The surface this nanobody comes to cover lies on a TerB family tellurite resistance protein from Ekhidna sp. It combines the faces of helices with a long neighboring loop, and it mixes hydrophobic side chains with polar and charged ones.

Target sequence: MNDKEKFRIMIQLALVDNQFEETERKFICDLAKQSNISSEELEEIITEELKKKTFEMDLNTDLGFDAKIEILADMVRVMKSDGKVYLSEIKFCEMIAKIFGFKEKSIGMLSKMLKDNGSADWPVLKDKMQKLKS

Starting nanobody (VHH) sequence: DVQLVESGGGLVQPGGSLRLSCAASESIFSYDPMAWYRQGPGEQRELVAVIFGERILMYADSVKGRFTISRDNAKNMVYLLMSNLRPEDTAVYYCNRYDEGPWGQGTQVTVSS

Computed backbone of the complex, before any changes:
Amino acid sequence: MNDKEKFRIMIQLALVDNQFEETERKFICDLAKQSNISSEELEEIITEELKKKTFEMDLNTDLGFDAKIEILADMVRVMKSDGKVYLSEIKFCEMIAKIFGFKEKSIGMLSKMLKDNGSADWPVLKDKMQKLKS
Amino acid sequence: DVQLVESGGGLVQPGGSLRLSCAASESIFSYDPMAWYRQGPGEQRELVAVIFGERILMYADSVKGRFTISRDNAKNMVYLLMSNLRPEDTAVYYCNRYDEGPWGQGTQVTVSS
Repeated sequence: MNDKEKFRIMIQLALVDNQFEETERKFICDLAKQSNISSEELEEIITEELKKKTFEMDLNTDLGFDAKIEILADMVRVMKSDGKVYLSEIKFCEMIAKIFGFKEKSIGMLSKMLKDNGSADWPVLKDKMQKLKS
Repeated sequence: DVQLVESGGGLVQPGGSLRLSCAASESIFSYDPMAWYRQGPGEQRELVAVIFGERILMYADSVKGRFTISRDNAKNMVYLLMSNLRPEDTAVYYCNRYDEGPWGQGTQVTVSS
């Protein structure tokens, strides 16, 4: 999965309830600075997603184990970024986890393990996620 | 809590169309994920389509391009528009809030010549 696809999913998560909070936007922008996606590319994606009334997600399950975990972890960080967590965001993340072959409990575990700096224990996180495969 | 009643099933020839309806007993908030499932004879129940909020749609590979999920929150309704039906679509179809039970009686769809 390339960085544009990852950020598109995160923007879709932020828009699941038709609200795009400023704190979520800022968090996504800050994440993009750490990746290979430019400000112009990010704004293009945001503009495209805001124009849609609906969109289909086509989640291909041939992604590698590490890529799946990275996507889920970033989705959880976006979900938590404004300190308010909505049921629709939780259900969306749980569905993505299920499609990726993980138990729904993996979202709660990720939420618990992820800290603001996000860097601490990648091997431990991966080990726990391996044990939560469904 | 919310009671969901499925309707609109029937007997249809291959290539035909049906529109399934799911009536809710009370308001369906736009952020509640709603889904259609189906269970064929001797098969496990499978997820067919999901609508998250008002705008995010997901489909099983077997129905992509043929089925459309939608919702009308003002009418407390969720729909599944099925087109180009095939015999393998024969099943009891269930509506539910995503990944929850208990299950209702469903509505039978039979695709046969």

Every structure here, and every gain or loss in binding, is a computational estimate and has not been measured. Residues are numbered sequentially along each chain, without an antibody numbering scheme. Mutations are always in the binder, and target residues are identified as such. Each variant is built on the current lead and compared with it. The first lead is the starting nanobody, which cannot be placed on the target with confidence.

Problem 1. Y31L replaces an aromatic side chain in CDR1 with a smaller, aliphatic one. What happens to predicted affinity?

Solution. Predicted affinity falls. Leucine keeps the position hydrophobic while giving up the ring and its hydroxyl. Neither version has a reliable pose, so the loss cannot be traced to a contact.

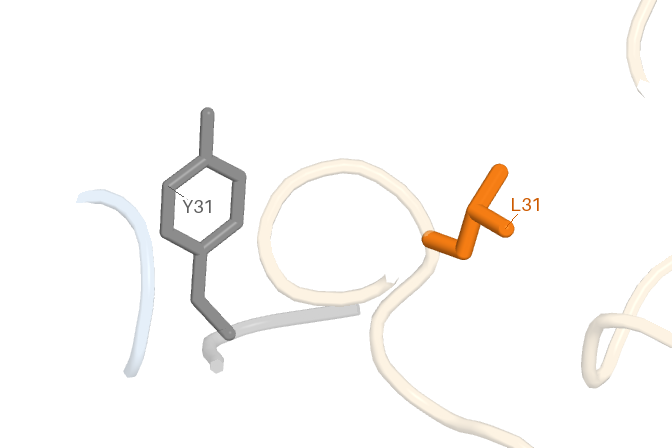
Y31L is shown with the old side chain in gray and the new one in orange; target residues are blue in close-ups, but none is near enough to appear here. In every panel, a dashed line is a polar contact in that particular model; some don't hold up in repeat predictions, and the text doesn't count them.

Problem 2. P33E puts a flexible, acidic residue in place of a CDR1 proline. How does this variant compare with the starting nanobody?

Solution. It is predicted to bind more weakly. Glutamate both frees the backbone and adds a negative charge, but with the binding geometry unresolved, either could be responsible.

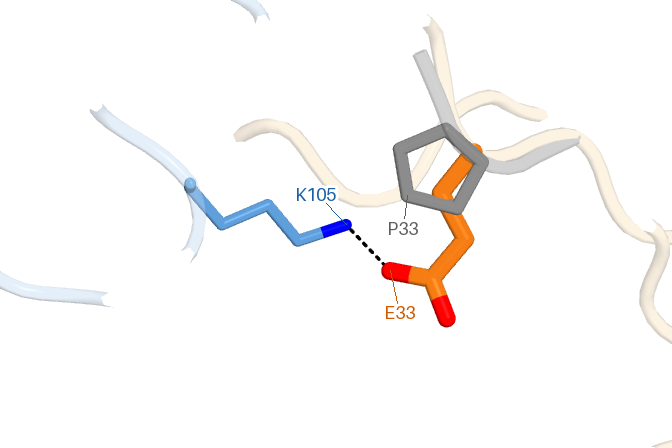
P33E is shown with target K105.

Problem 3. Y31L/F52S removes aromatic rings from CDR1 and CDR2. What is the expected effect?

Solution. The pair is expected to reduce affinity. Placement remains uncertain, and because Y31L is already unfavorable alone, the result says little about serine at position 52.

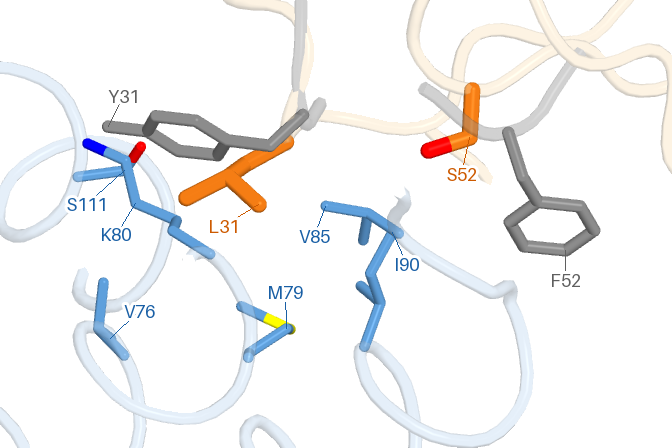
Y31L/F52S is shown with target V76, M79, K80, V85, I90 and S111.

Problem 4. P33D/M58L adds an acid to CDR1 and exchanges a CDR2 methionine for branched leucine. Does predicted affinity rise or fall?

Solution. Predicted affinity falls. M58L is the more conservative mutation, but there are no trustworthy contacts to show how the two share the loss.

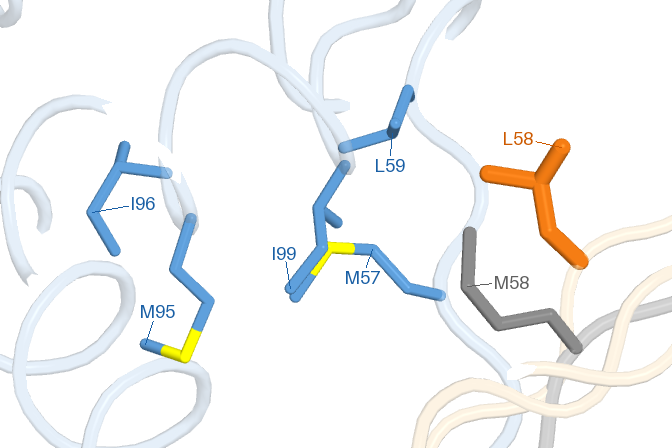
M58L is shown with target M57, L59, M95, I96 and I99.

Problem 5. Y31D/F52L/L57T/Y59L removes three aromatic rings across CDR1 and CDR2 and makes position 57 more polar. How does it fare?

Solution. The combination is predicted to be damaging. The loops have less aromatic surface to offer, although the uncertain pose leaves the cause open.

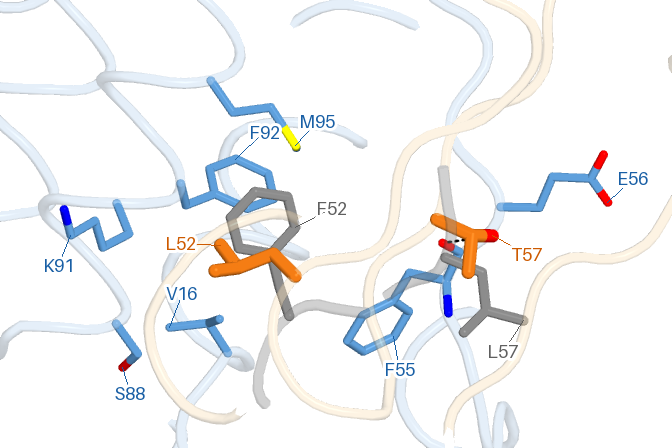
F52L/L57T is shown with target V16, F55, E56, S88, K91, F92 and M95.

Problem 6. Y31K/P33A/G53A/I56V combines a positive charge in CDR1 with small aliphatic replacements in CDR1 and CDR2. What follows?

Solution. Weaker binding is predicted. Replacing proline and glycine changes the shapes a loop can adopt, but no dependable interface emerges to explain the result.

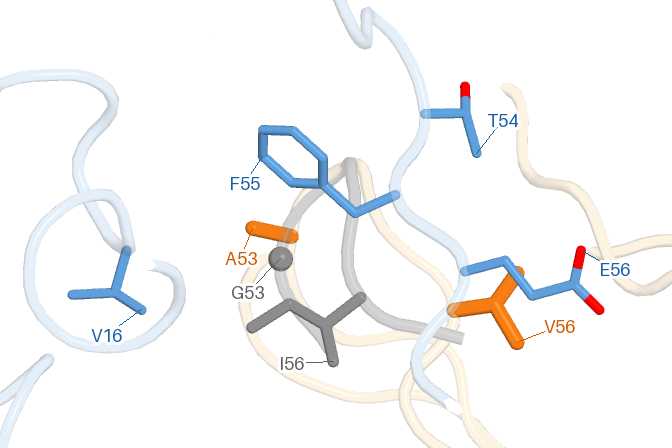
G53A/I56V is shown with target V16, T54, F55 and E56.

Problem 7. F52M/D99N makes a CDR2 side chain more flexible and neutralizes an acid in CDR3. Which way does the prediction move?

Solution. These mutations are expected to reduce affinity. Methionine preserves hydrophobicity and asparagine preserves size, yet the nanobody still has no well-defined position, and the two effects cannot be separated.

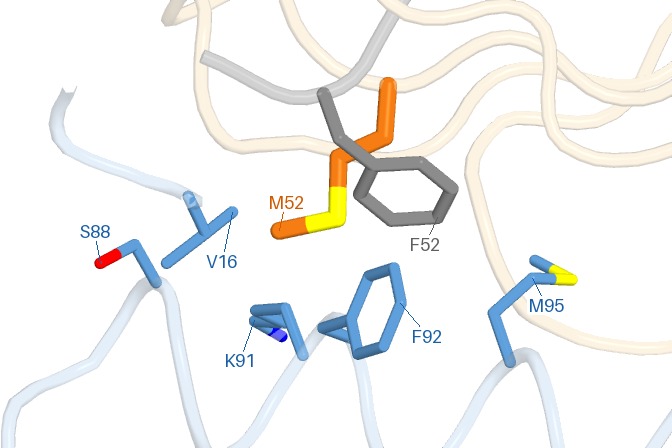
F52M is shown with target V16, S88, K91, F92 and M95.

Problem 8. F52R trades the CDR2 phenylalanine for a long, positively charged side chain. What is the outcome?

Solution. The variant is predicted to bind more weakly. This single mutation shows that phenylalanine is preferred to arginine here, perhaps for its hydrophobic ring, though the pose is too doubtful to confirm that.

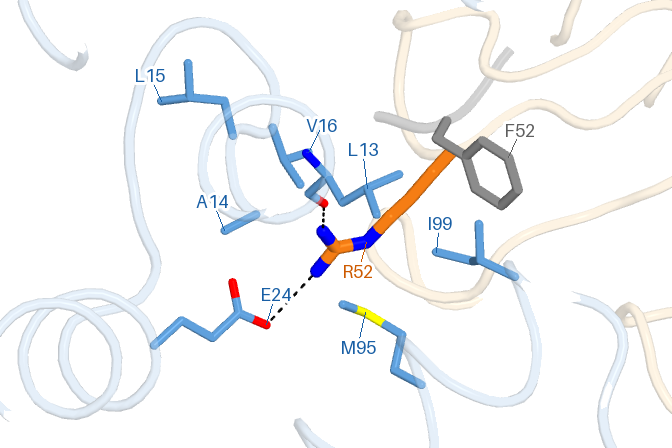
F52R is shown with target L13, A14, L15, V16, E24, M95 and I99.

Problem 9. P33D places a short acidic side chain in CDR1, this time alone. How does it compare with proline?

Solution. Aspartate is predicted to be damaging. No reliable contacts explain why, but both acids have now lost to proline as single mutations. The starting nanobody remains the current lead.

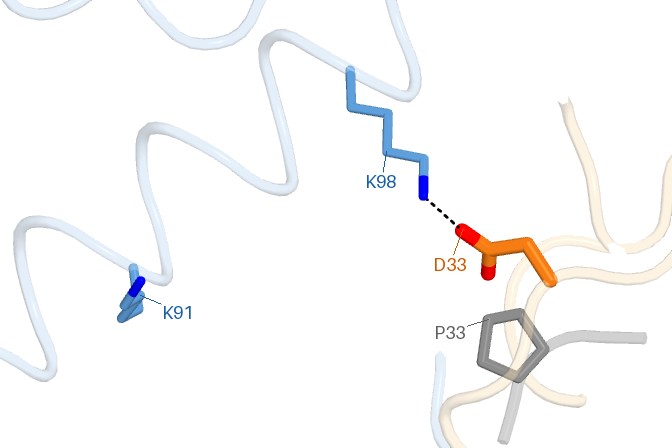
P33D is shown with target K91 and K98.

Problem 10. Y59R replaces a tyrosine at the end of CDR2 with arginine. What happens to predicted affinity?

Solution. Predicted affinity rises sharply, and this variant becomes the current lead. The previously unplaced nanobody now adopts a credible pose, with R59 forming salt bridges to target E56 and D58. Arginine's long, positive side chain suits this acidic stretch of the target loop, and the pairing probably helps hold CDR2 in place.

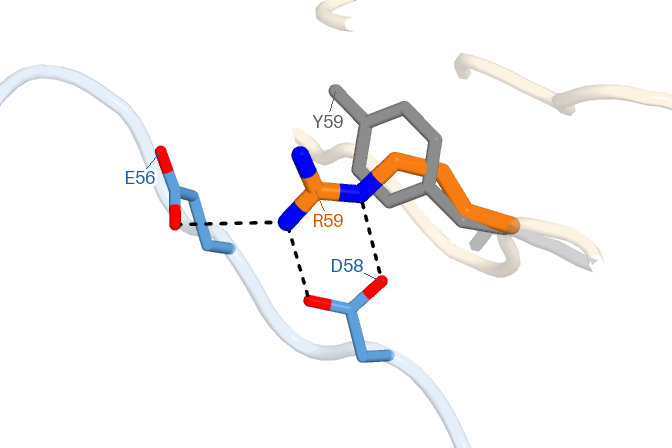
Y59R is shown with target E56 and D58.

Problem 11. With R59 retained, L57Q swaps a CDR2 leucine for a polar amide. How does the variant fare?

Solution. It is predicted to bind more weakly and is set aside. In the current lead, L57 rests against target M57, M95 and I99, and its backbone hydrogen-bonds to that of target L59. Q57 loses this packing and pairs with the backbone of target F55 and M57 as the pose shifts.

Binder R55 also moves, gaining contacts with target K53 and the backbone of target F55 but leaving target Q12, V16 and M57. The new loop contacts apparently do not make up for those surrendered.

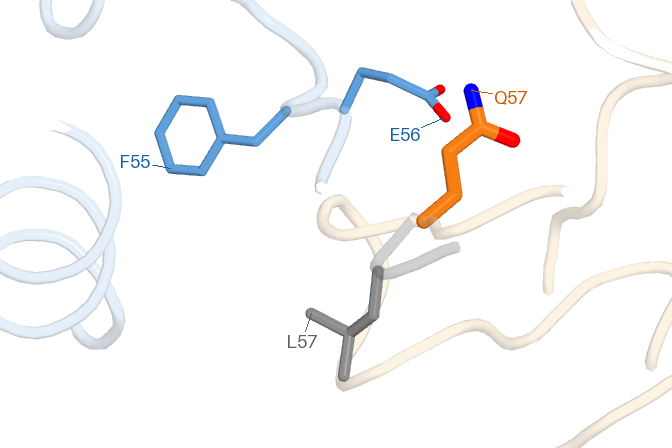
L57Q is shown with target F55 and E56.

Problem 12. P33L/R55I/Y98Q/D99S alters all three CDRs, removing two charges and an aromatic ring. What is expected?

Solution. A large drop in affinity is expected, so the current lead stands. In that lead, P33 touches target M95, while R55 hydrogen-bonds to target Q12 and the backbone of target L15 and lies against target V16, F55, M57 and F92. Binder Y98 covers target M95, K98 and I99, and binder D99 forms a salt bridge with target K98.

The variant can no longer be placed reliably. Disturbing so many interactions at once is a plausible cause, but no single mutation can be blamed.

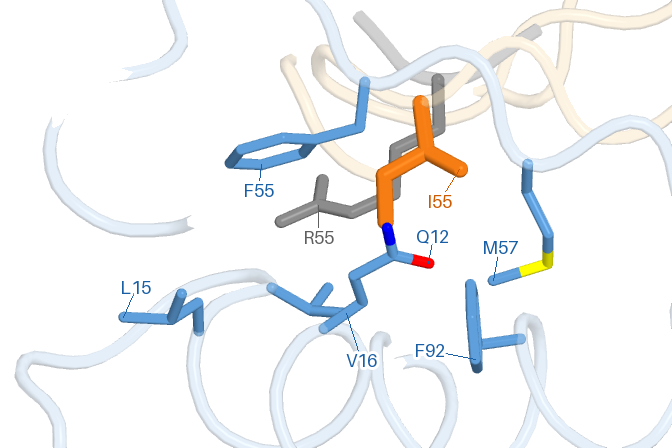
R55I is shown with target Q12, L15, V16, F55, M57 and F92.

Problem 13. I56H replaces a branched hydrophobic residue in CDR2 with a polar ring. Is tighter or weaker binding predicted?

Solution. The variant is predicted to bind more tightly and becomes the current lead. I56 lies against target E56 and makes backbone hydrogen bonds with target F55, M57 and D58. In the shifted pose, H56 nestles among target Q12, V16, F55, M57 and F92 and hydrogen-bonds to the backbone of target Q12.

Binder R55 leaves that pocket and hydrogen-bonds to target N18 and the backbone of target F55, while binder F29 reaches target L87. R55 also leaves in the L57Q variant, but here histidine takes its place. A flat ring that can both pack and hydrogen-bond seems well matched to a hydrophobic pocket with a polar edge.

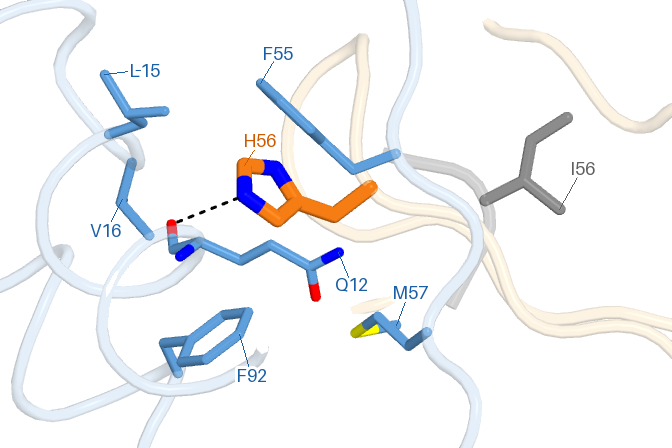
I56H is shown with target Q12, L15, V16, F55, M57 and F92.

Problem 14. F29W/Y31H/F52Y/L57I exchanges aromatic rings in CDR1 and CDR2 and moves the side-chain branch at position 57. What is the net effect?

Solution. The set is predicted to be strongly damaging and is not kept. Several contacts are nevertheless gained: W29 extends from target L87 to target S88 and K91, Y52 adds a hydrogen bond to the backbone of target S88, and I57 adds packing against target T54 and E56. Binder D99 also gains a salt bridge to target K98.

However, H31 retains only target S88, where Y31 also touches target L87 and K91, and binder H56 loses its packing against target Q12 and V16. These losses may outweigh the gains, although the contacts do not clearly explain so large a decline.

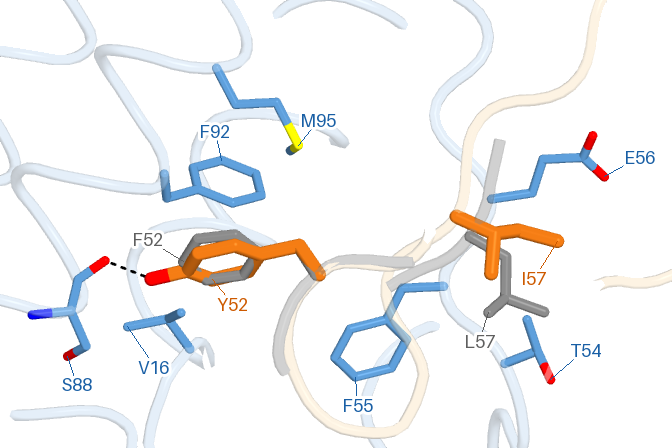
F52Y/L57I is shown with target V16, T54, F55, E56, S88, F92 and M95.

Problem 15. F52Y/Y98F adds a hydroxyl in CDR2 and removes one in CDR3. How does it compare with the current lead?

Solution. The pair is expected to enhance affinity, and both mutations are carried forward. Y52 keeps the ring's contacts with target V16, K91, F92 and M95 and adds a hydrogen bond to the backbone of target S88. F98 still covers target M95, K98 and I99, although its backbone hydrogen bond to target K98 disappears, as does the contact between binder F29 and target L87.

Both rings stay on largely nonpolar surfaces, which may be why the exchanges are accommodated. Which mutation supplies the gain is unknown.

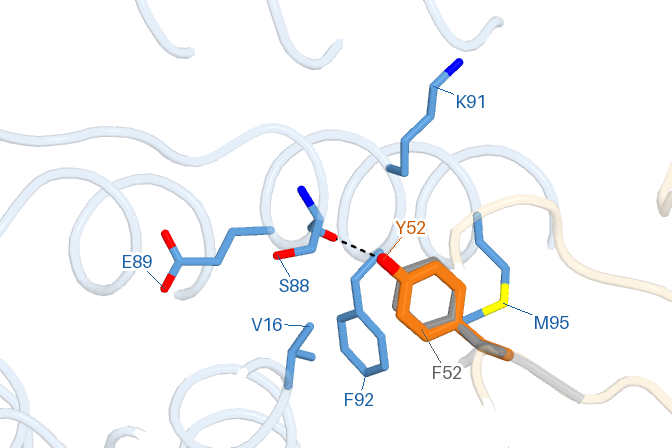
F52Y is shown with target V16, S88, E89, K91, F92 and M95.

Problem 16. Y52F/L57A/M58F/D99M restores F52, shrinks one CDR2 side chain, makes its neighbor aromatic and replaces a CDR3 acid with methionine. What is predicted?

Solution. The combination is predicted to be advantageous and becomes the current lead. F52 gives up the hydrogen bond to target S88 but packs against that residue. A57 keeps leucine's backbone bonds to target F55 and M57, suggesting that a large side chain is unnecessary in this pose. F58 occupies methionine's hydrophobic patch on target M57, L59 and I99.

Where D99 touches only target K98, M99 also reaches target E94 and E104 and hydrogen-bonds through its backbone to target K98. Removing a negative charge near those glutamates may help. Binder V50 now meets target M95, and binder F98 regains the backbone bond to target K98. The credit belongs to the set as a whole.

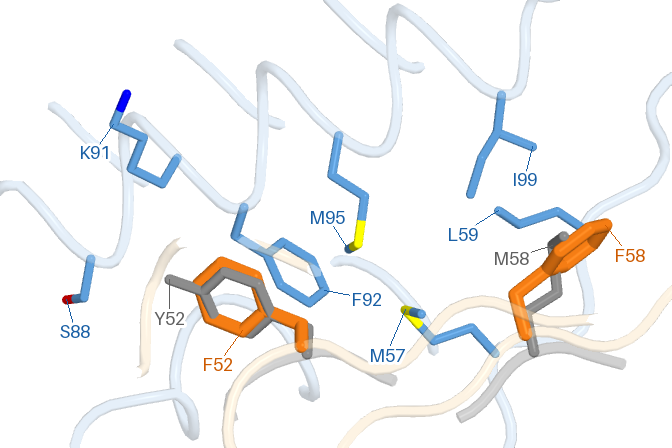
Y52F/M58F is shown with target M57, L59, S88, K91, F92, M95 and I99.

Problem 17. H56I returns isoleucine to CDR2, now beside A57 and F58. What does it do in this setting?

Solution. Predicted affinity falls, so H56 stays. Histidine's pocket contacts with target Q12, V16 and F92 are lost, and I56 instead lies against target F55 and E56, pairing with the loop backbone. Binder A57 gains contacts with target M57, L59 and M95, but binder R55 loses its bonds to the backbone of target K53 and F55, and binder F52 leaves target S88. Histidine is thus preferred to isoleucine in two backgrounds, probably because it fills the pocket.

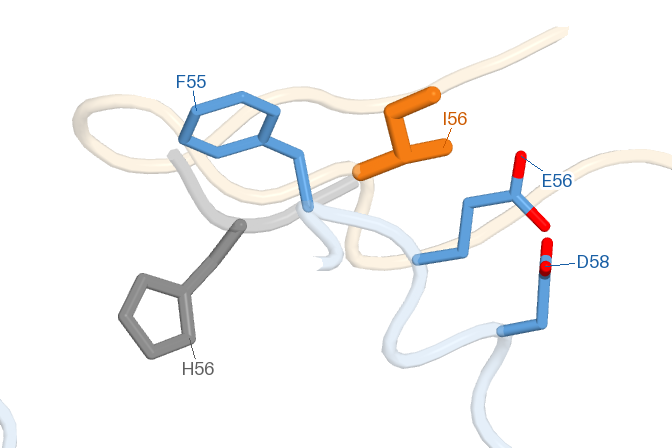
H56I is shown with target F55, E56 and D58.

The best design overall is the variant from Problem 16, which carries I56H/L57A/M58F/Y59R/Y98F/D99M relative to the start. It is predicted to bind far more tightly than the starting nanobody, and its interface is modelled with confidence.

Final sequence: DVQLVESGGGLVQPGGSLRLSCAASESIFSYDPMAWYRQGPGEQRELVAVIFGERHAFRADSVKGRFTISRDNAKNMVYLLMSNLRPEDTAVYYCNRFMEGPWGQGTQVTVSS

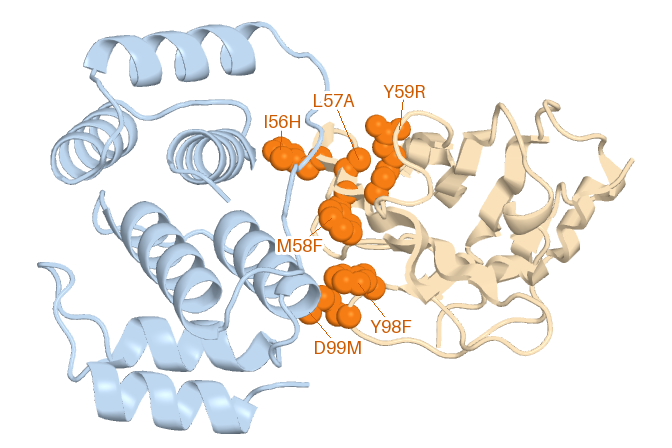
The whole final complex is shown with the target in pale blue, the binder in pale orange and the side chains that differ from the start as orange spheres.

Against this target, the predictions favor a binder whose CDR2 runs along the target loop. The clearest preferences, each supported by a single mutation, are arginine at 59 beside the loop's acids and histidine at 56 in the pocket formed by target Q12, V16, F55, M57 and F92. In the final model, R59 pairs with target E56, while the binder's framework K64 pairs with target D58. Binder R55 and A57 supply backbone hydrogen bonds to the loop, and a small side chain appears sufficient at 57 when H56 is present.

Around target M95 and I99 and along the adjoining helical surface, the predictions favor hydrophobic coverage: aromatic rings at binder positions 31, 52, 58 and 98, supported by P33, V50 and M99. The evidence for A57, F58, F98 and M99 comes only from combined mutations. The predictions argue against acids at 33, leucine at 31 and arginine at 52, all judged without a reliable pose, and against glutamine at 57 in the I56 background. They also discourage replacing several established polar and aromatic contacts at once, or adding peripheral contacts at the cost of the H56 pocket.